The target is glycine-tRNA ligase from Chloroflexota, possibly a single domain of it: MDAVLAAQGSNPAHCAIAVRELTEWVSRPDWHTILPAYARCVRIVRSAPASPDTQSYQILPGSEPAELGLLEALQTTEAQLAGSQSATSPNAMLSAFTPMIPAVNRFFDEVLVMAEDAQVRQNRLALVGRIAALAEGVADFSRLEGF

The starting design is a 94-residue minibinder: SLEEKARRIAEEYLRRLREGVERGDEDALEDAYPEAMRAIRREAPPEERLELKRLFIRLVREPAQEIWKDLERRYPGEPTSPRARARAAARRAR

Computed backbone of the complex, before any changes:
């Protein structure tokens, strides 16, 4: 599968496991709720004039409630992944990501990422960029059908 | 309807952004979002404001992204935050 090869092509054993796992996830009845939520994060980051500094997010005065909710959900996902022994596993990444989908959807419904204030805009892009980075070393999901 | 209200507020917001980019008017760019939020407060009772905001954001998300790309292309490296613009203006006035 091209998506896994793009991310993991230098490790054949990990690649074979990842292909098997990702194929199973793509076959899920709820895949059409999972991929679009993740894809939204990737697309807005890729459309930005410059790549965001994913480590630069800070809580600013006036942060929206949905923004804070997304940060909390992301911190939970990142903590789960940090405890995982399988950093390249689609199972690990997607299992950790799926519970944050309601927070992702709420964020895009209630918060305008491209704010007029450049500090706010770059901060929001940094937050979304951290979500997009969850697939690094796992798979390039932009190569999947439906992205 | 809330949908009609959202459409009017979104059109005005985008108009302000486009004019601000066209003229290099930093005040118009800075004011566009606060003016939209004030319009939401005027147009809806408190219990409907969140839904009106969600409709507004849905309408402006993609067009605003294109406008901000245009701004960055025309004025690369320019400060666009209210604080950065105020600092730059204060320095030039001295």
């Amino acid at each position: 599968m091209d998506a896994v090869l793009a991310a993991q092509g230098s490790n054949p054993a990990h690649c074979a496991i990842a292909v098997r796992e990702l194929t199973e996830w793509v076959s899920r009845p709820d895949w059409h709720t999972i991929l679009p939520a993740y894809a939204r994060c990737v697309r807005i980051v890729r459309s930005a004039p410059a790549s965001p500094d994913t480590q630069s997010y800070q809580i600013l005065p006036g942060s929206e409630p949905a923004e804070l909710g997304l940060l909390e959900a992301l911190q939970t996902t990142e903590a789960q992944l940090a405890g995982s022994q399988s950093a390249t596993s689609p199972n690990a990444m997607l299992s950790a990501f799926t519970p944050m989908i309601p927070a992702v959807n709420r964020f895009f419904d209630e918060v305008l990422v491209m704010a007029e204030d450049a500090q706010v805009r770059q901060n929001r892009l940094a937050l979304v960029g951290r979500i997009a980075a969850l697939a690094e070393g796992v798979a390039d999901f932009s190569r999947l059908e439906g992205f | 309807s809330l949908e009609e209200k959202a459409r009017r507020i979104a059109e005005e917001y985008l108009r302000r952004l486009r004019e601000g980019v066209e003229r290099g008017d930093e005040d118009a760019l800075e004011d566009a979002y606060p003016e939209a939020m004030r319009a939401i407060r005027r147009e809806a009772p408190p219990e409907e404001r969140l839904e009106l905001k969600r409709l507004f954001i849905r309408l402006v998300r993609e067009p605003a992204q294109e406008i901000w790309k245009d701004l960055e292309r025309r004025y690369p490296g320019e400060p666009t935050s209210p604080r950065a613009r105020a600092r730059a203006a204060a320095r030039r006035a001295r």

The site centres on a target loop running from V111 to D117, flanked by helical F108, D109 and E110 on one side and A118 and R121 on the other. Nearby are helical R40, I44 and S47 and loop residues A48, P49 and E64. The binder meets this surface mostly with helix 3, helped by Y13 in helix 1 and Y33 in helix 2.

Every structure and every effect on binding here is a computational prediction, not a measurement. Each step makes its swaps in the incumbent, the best design so far, and is compared with it.

Step 1. What happens with K53->Y and W68->K, both in binder helix 3?

Result: Computed binding goes down, and the starting design stays. K53 forms a salt bridge with target E64, and W68 rests against target M114. Tyrosine cannot supply the charge and lysine lacks the broad ring, so either loss could matter. The variant has no reliable pose from which to read new contacts.

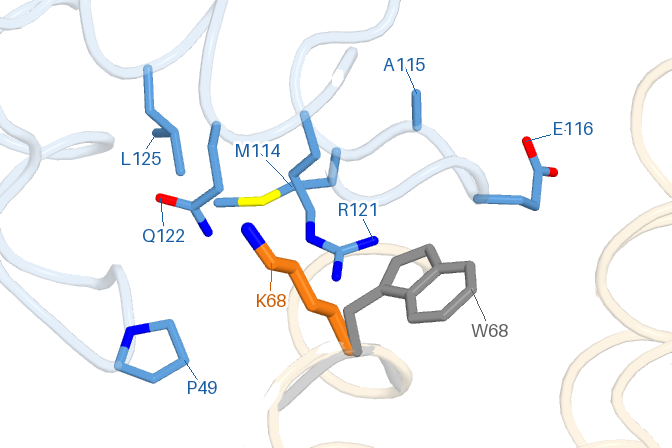
W68->K laid onto the earlier pose near target M114 and R121, with the old side chain gray, the new one orange and target residues blue. The close-ups each come from a single predicted structure, whose polar contacts are dashed; the text follows the consensus of the predictions, so the two can differ.

Step 2. How does the binder fare with Y33->N in helix 2 and W68->Y and K69->Q in helix 3?

Result: It is expected to be a weaker binder and is dropped. In the incumbent, Y33 lies against target L112 and E116 and makes a backbone hydrogen bond with E116, while W68 touches M114 and K69 touches S47. Asparagine is the sharpest change, removing a ring from the target loop, but the variant's placement is too uncertain to confirm a cause.

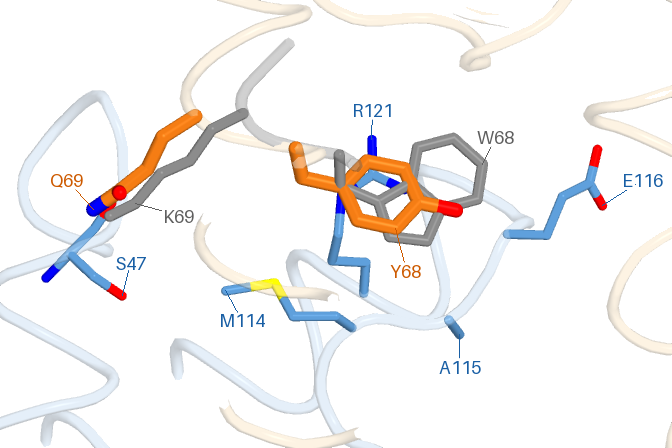
W68->Y and K69->Q beside target S47, M114 and R121.

Step 3. What comes of R61->L and Q65->M, a turn apart in helix 3?

Result: The pair is predicted to diminish binding, so the incumbent stands. R61 touches target F108 and hydrogen-bonds to its backbone, despite sitting near the like charge of R40. Q65 hydrogen-bonds to target S47 and touches M114. Nonpolar side chains would probably forfeit both hydrogen bonds, though no dependable pose emerges.

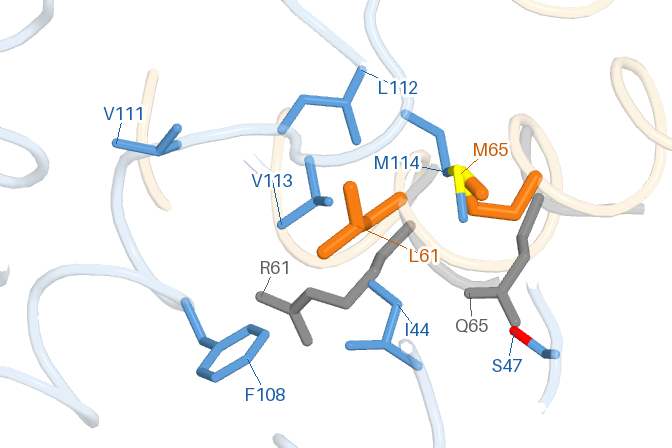
R61->L and Q65->M laid onto the earlier pose near target S47, F108 and M114.

Step 4. What do Q65->E and E72->W do in helix 3?

Result: Computed binding goes up sharply, and this design becomes the incumbent. E72 touched target P49 and formed a salt bridge with R121, whereas W72 spreads across A48, P49, M114 and R121. Residue 65 trades S47 and M114 for contact with I44. A large ring plausibly suits this mostly nonpolar patch better than a carboxylate, although the two swaps are not tested apart.

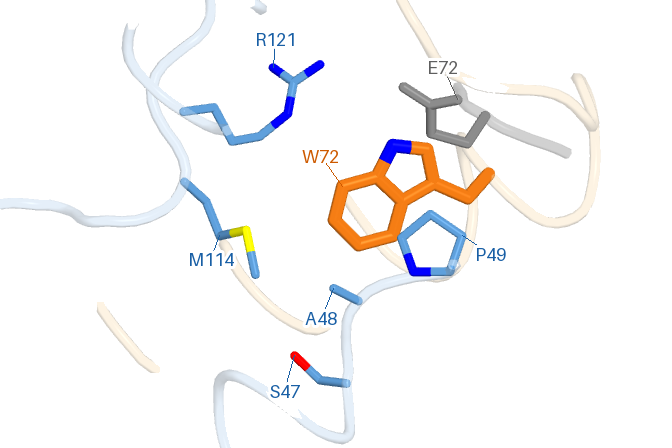
E72->W among target A48, P49, M114 and R121.

Step 5. What follows from G20->A in helix 1, R38->K in helix 2 and K69->Q in helix 3?

Result: These swaps are expected to enhance affinity, and all are carried forward. Positions 20 and 38 make no lasting contact with the target before or after, and Q69 touches target S47 as lysine did. The contacts do not explain the gain. Alanine favors a helix more than glycine does, which might steady the binder.

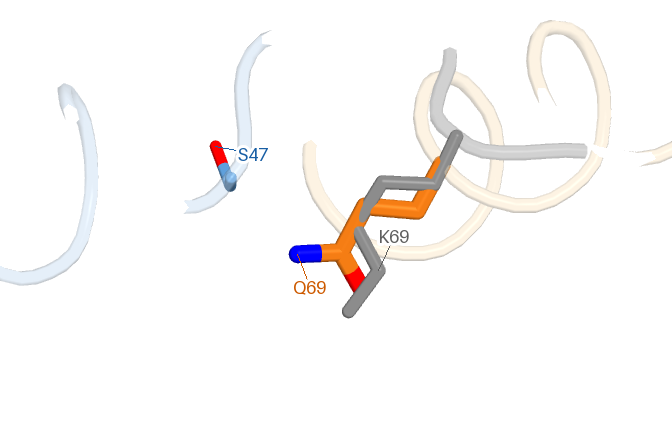
K69->Q next to target S47.

Step 6. How do R54->K and V60->I, both in helix 3, affect the design?

Result: The variant is expected to be a much weaker binder and is set aside. R54 lies along target E110 and forms a salt bridge with it, and V60 touches L112. Lysine keeps the charge but offers fewer hydrogen-bond donors, while isoleucine adds bulk. Either might upset a close fit, but the variant cannot be placed with confidence.

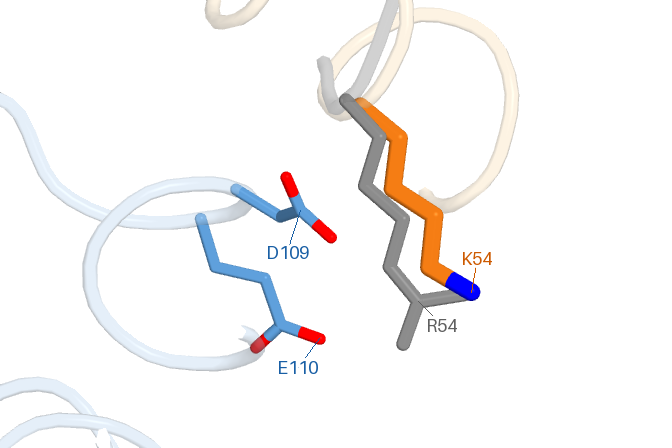
R54->K laid onto the earlier pose near target D109 and E110.

Step 7. What is the effect of L50->K and I57->H in helix 3 with R91->Y in helix 4?

Result: Computed binding goes down steeply, leaving the incumbent in place. L50 touches target E110, I57 nestles against the stretch from D109 to L112, and R91 has no steady partner. A polar ring may fit poorly where isoleucine sits, though that is only an inference without a trustworthy pose.

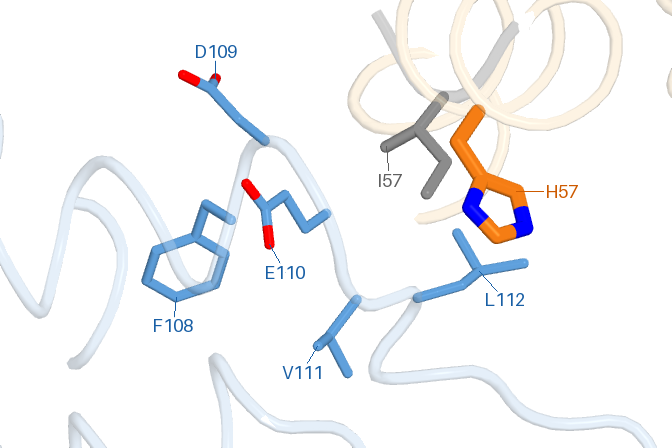
I57->H beside the target stretch from F108 to L112.

Step 8. What happens with L17->A in helix 1, E62->D in helix 3 and A93->R in helix 4?

Result: The set is predicted to boost binding and gives the new incumbent. D62 forms a salt bridge with target R40 that E62 did not. Position 17 loses a faint contact with target E116, and position 93 stays off the interface.

Elsewhere, binder E26 pairs with target R121, and binder E30 touches D117 and hydrogen-bonds to the backbone of A118. Binder R61 stops resting on F108 and L112, and W68 leaves E116. The new polar contacts may explain the gain, but no single swap can claim it.

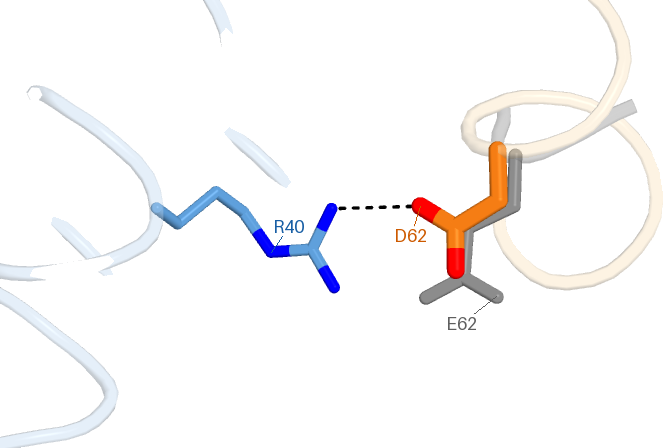
E62->D next to target R40.

Step 9. What comes of E26->Q in helix 2 with R54->Q and D62->E in helix 3?

Result: The swaps are expected to reduce affinity and are not kept. Q26 only grazes target R121, Q54 holds E110 by a hydrogen bond in place of a salt bridge, and E62 loses R40. Binder R61 also gives up R40 and its salt bridge with D109, while regaining L112. The combined loss of charge pairs is a likely cause.

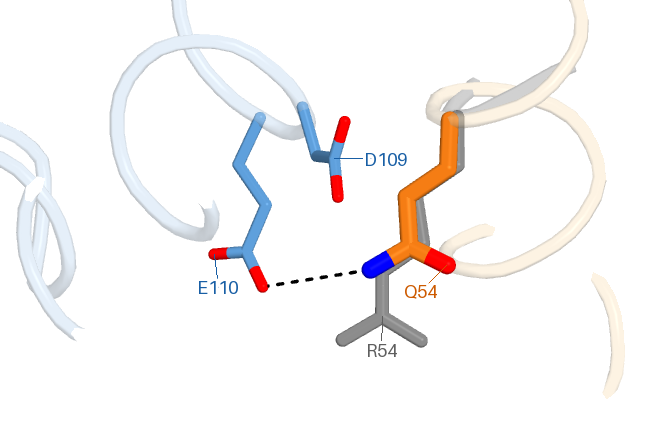
R54->Q beside target D109 and E110.

Step 10. How does the design respond to E26->R in helix 2, W68->Y in helix 3 and R87->W in helix 4?

Result: Computed binding is essentially unchanged, and the incumbent stays. Position 26 loses its salt bridge with target R121, position 87 leaves A118, and binder E30 loses its hydrogen bond to A118. Y68 no longer reaches R121 but, like tryptophan, lies against M114 and hydrogen-bonds to its backbone. The lost contacts therefore look dispensable, and tyrosine seems able to do the main job at 68.

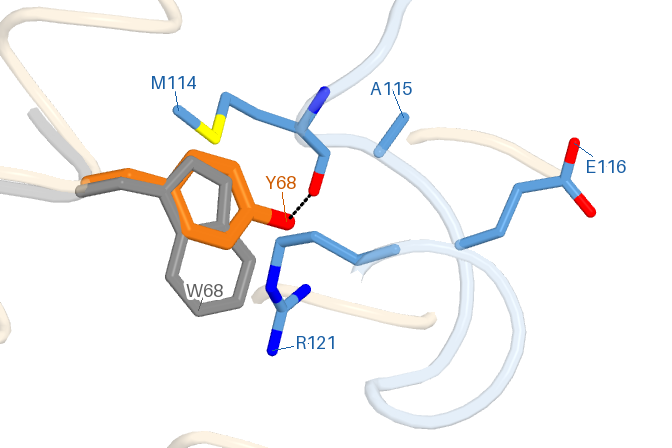
W68->Y near target M114 and R121.

Step 11. What do Y33->R in helix 2 and L50->T and I57->V in helix 3 bring?

Result: They are predicted to diminish binding greatly and are discarded. Y33 covers target L112, A115 and E116, L50 touches E110, and I57 spans D109 to L112. Losing the ring and shortening the other side chains probably thins the packing along this stretch, but the model finds no convincing pose.

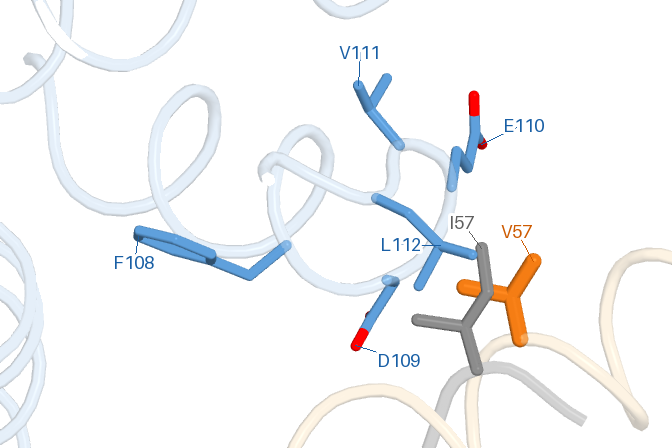
I57->V beside the target stretch from F108 to L112.

Step 12. What happens with A17->L in helix 1 and D62->E and E65->M in helix 3?

Result: Computed binding goes down, so the incumbent holds. L17 makes no steady contact, and M65 keeps target I44 while adding S47. E62 again fails to pair with target R40. Binder E26 loses R121, E30 loses its bond to A118, and R61 moves off R40. Together with step 9, this suggests that the shorter aspartate suits position 62, though other swaps accompany it each time.

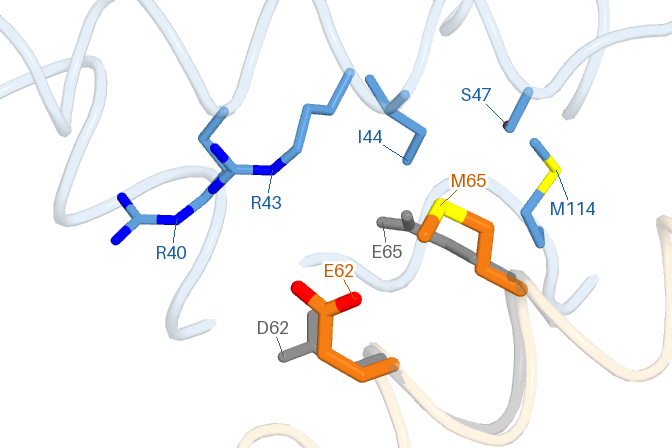
E65->M and D62->E near target R40, I44 and S47.

Step 13. What follows from L50->V and K53->A in helix 3 with R87->A in helix 4?

Result: A far weaker binder is expected, with no credible pose, and the swaps are dropped. In the incumbent, L50 touches target E110, R87 touches A118, and K53 both pairs with E64 and hydrogen-bonds to the backbone of E110. Alanine can do neither of lysine's jobs. Since step 10 tolerates losing R87, suspicion falls on positions 50 and 53.

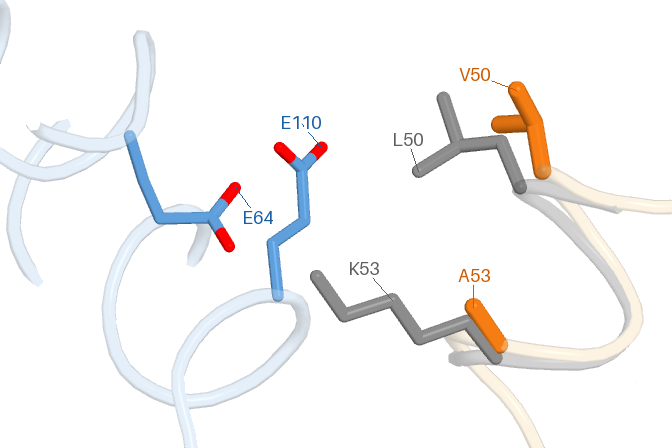
K53->A and L50->V laid onto the earlier pose near target E64 and E110.

Step 14. How does the binder fare with E26->R and Y33->E in helix 2 and E65->Q in helix 3?

Result: These swaps are expected to reduce affinity substantially, and the incumbent remains. E33 hydrogen-bonds to the backbone of target E116, but it gives up tyrosine's packing and puts one negative charge beside another. R26 loses R121, and Q65 touches I44 and S47.

Binder P34 gains contact with target E116 and R91 pairs with D117, while E30 loses D117 and A118, and K53 loses its bond to E110. E26->R is tolerated in step 10, making position 33 the likelier cause, although 65 may contribute.

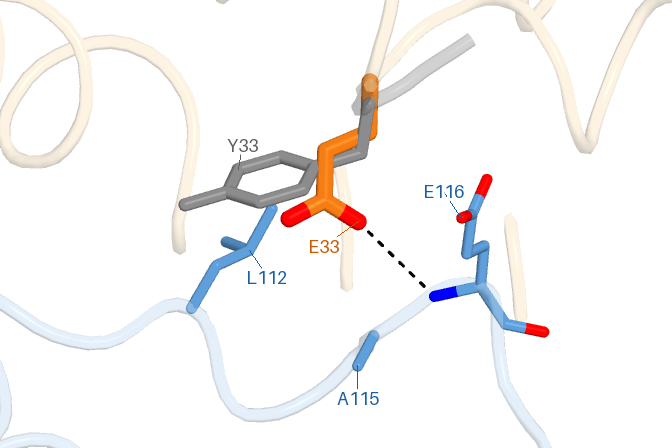
Y33->E beside target L112, A115 and E116.

Step 15. What is the effect of E26->D and Y33->V in helix 2 with W68->Y in helix 3?

Result: Computed binding goes down by a wide margin, and nothing is carried forward. V33 reaches only target A115, leaving L112 and E116, and D26 loses R121. Y68 touches M114, A115 and R121 but lacks the hydrogen bond to M114. Binder R61 gains F108 and E65 gains M114, while the bonds from E30 to A118 and K53 to E110 disappear. Step 10 tolerates both Y68 and the loss of E26, which again points to the missing ring at 33.

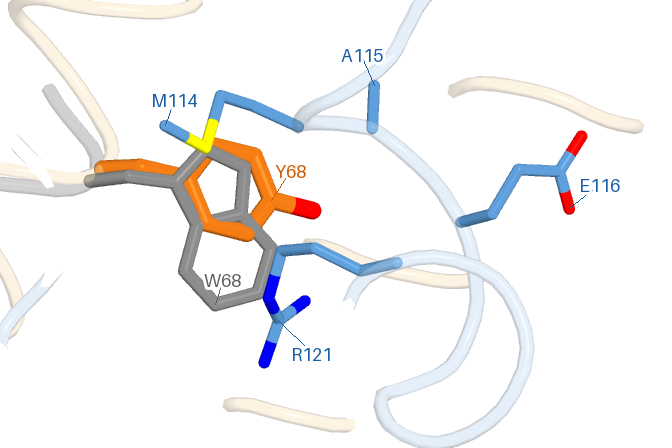
W68->Y near target M114, A115 and R121.

Step 16. What comes of K53->N, R58->L and W72->M, all in helix 3?

Result: The trio is predicted to diminish binding severely and is rejected. N53 keeps the hydrogen bond to the backbone of target E110 but loses the salt bridge with E64. L58 merely brushes D109, with which arginine paired. M72 retains P49 but not A48 or M114. The binder shifts, with E65 now pairing with target R40 and E30 losing its bond to A118. Loosened contacts at both ends of the helix plausibly account for the drop.

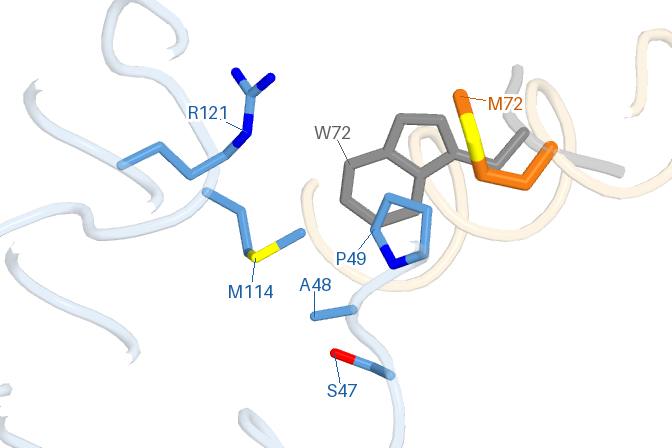
W72->M near target A48, P49 and M114.

Step 17. What happens with R61->V, W68->F and W72->L along helix 3?

Result: The variant is expected to be a much weaker binder, so the incumbent stays. R61 forms a salt bridge with target D109 and a hydrogen bond to the backbone of F108, both beyond valine. Phenylalanine lacks the donor that lets tryptophan or tyrosine bond to the M114 backbone, and leucine offers less surface than W72 for A48, P49 and M114. With the pose unresolved, any of these could be responsible.

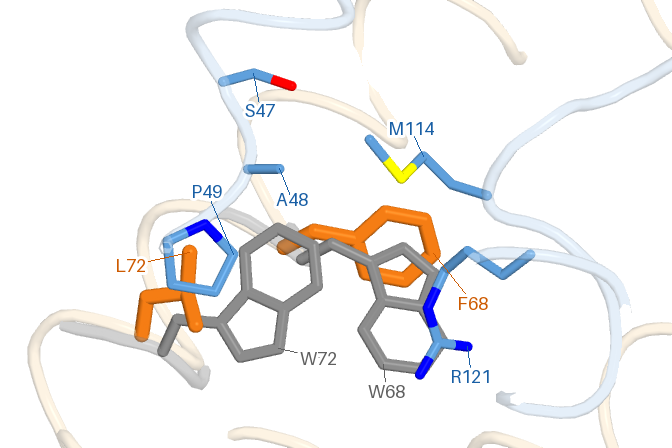
W68->F and W72->L laid onto the earlier pose near target P49, M114 and R121.

The best design overall is the incumbent from step 8, which has a confidently modelled interface and is predicted to bind far more strongly than the start. It carries L17->A, G20->A, R38->K, E62->D, Q65->E, K69->Q, E72->W and A93->R: SLEEKARRIAEEYLRRAREAVERGDEDALEDAYPEAMKAIRREAPPEERLELKRLFIRLVRDPAEEIWQDLWRRYPGEPTSPRARARAAARRRR

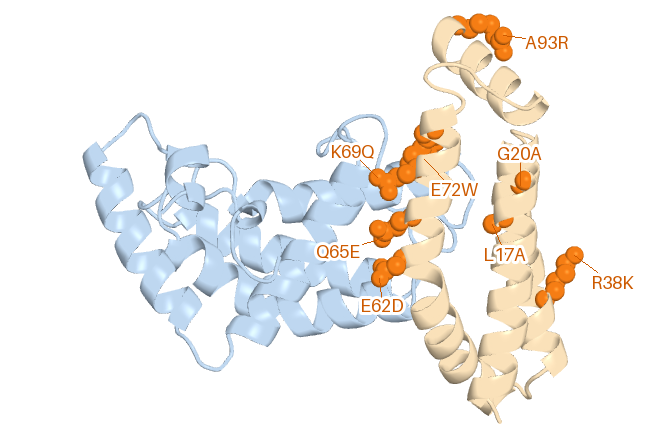
The whole final complex, with the target pale blue, the binder pale orange and side chains that differ from the start as orange spheres.

Because swaps always come in groups, the preferences at individual positions are inferences. The predictions favor a binder that surrounds the target's loop with rings: tyrosine at binder position 33 for L112, A115 and E116, tryptophan or tyrosine at 68 for M114 and its backbone, and tryptophan at 72 for A48, P49 and M114. Aliphatic L50, I57 and V60 complete the packing from target D109 to L112.

They also favor matched charges along helix 3, with binder K53 facing target E64, R54 facing E110, R58 and R61 facing D109, and D62 facing R40. Binder E65 and Q69 rest against target I44 and S47 in the best design, while E26 and R87 appear replaceable. What the predictions disfavor is removing the ring at 33, especially for an acid beside target E116, shrinking W72, disturbing the aliphatic packing, or stripping the positive charges that face the target's acidic residues.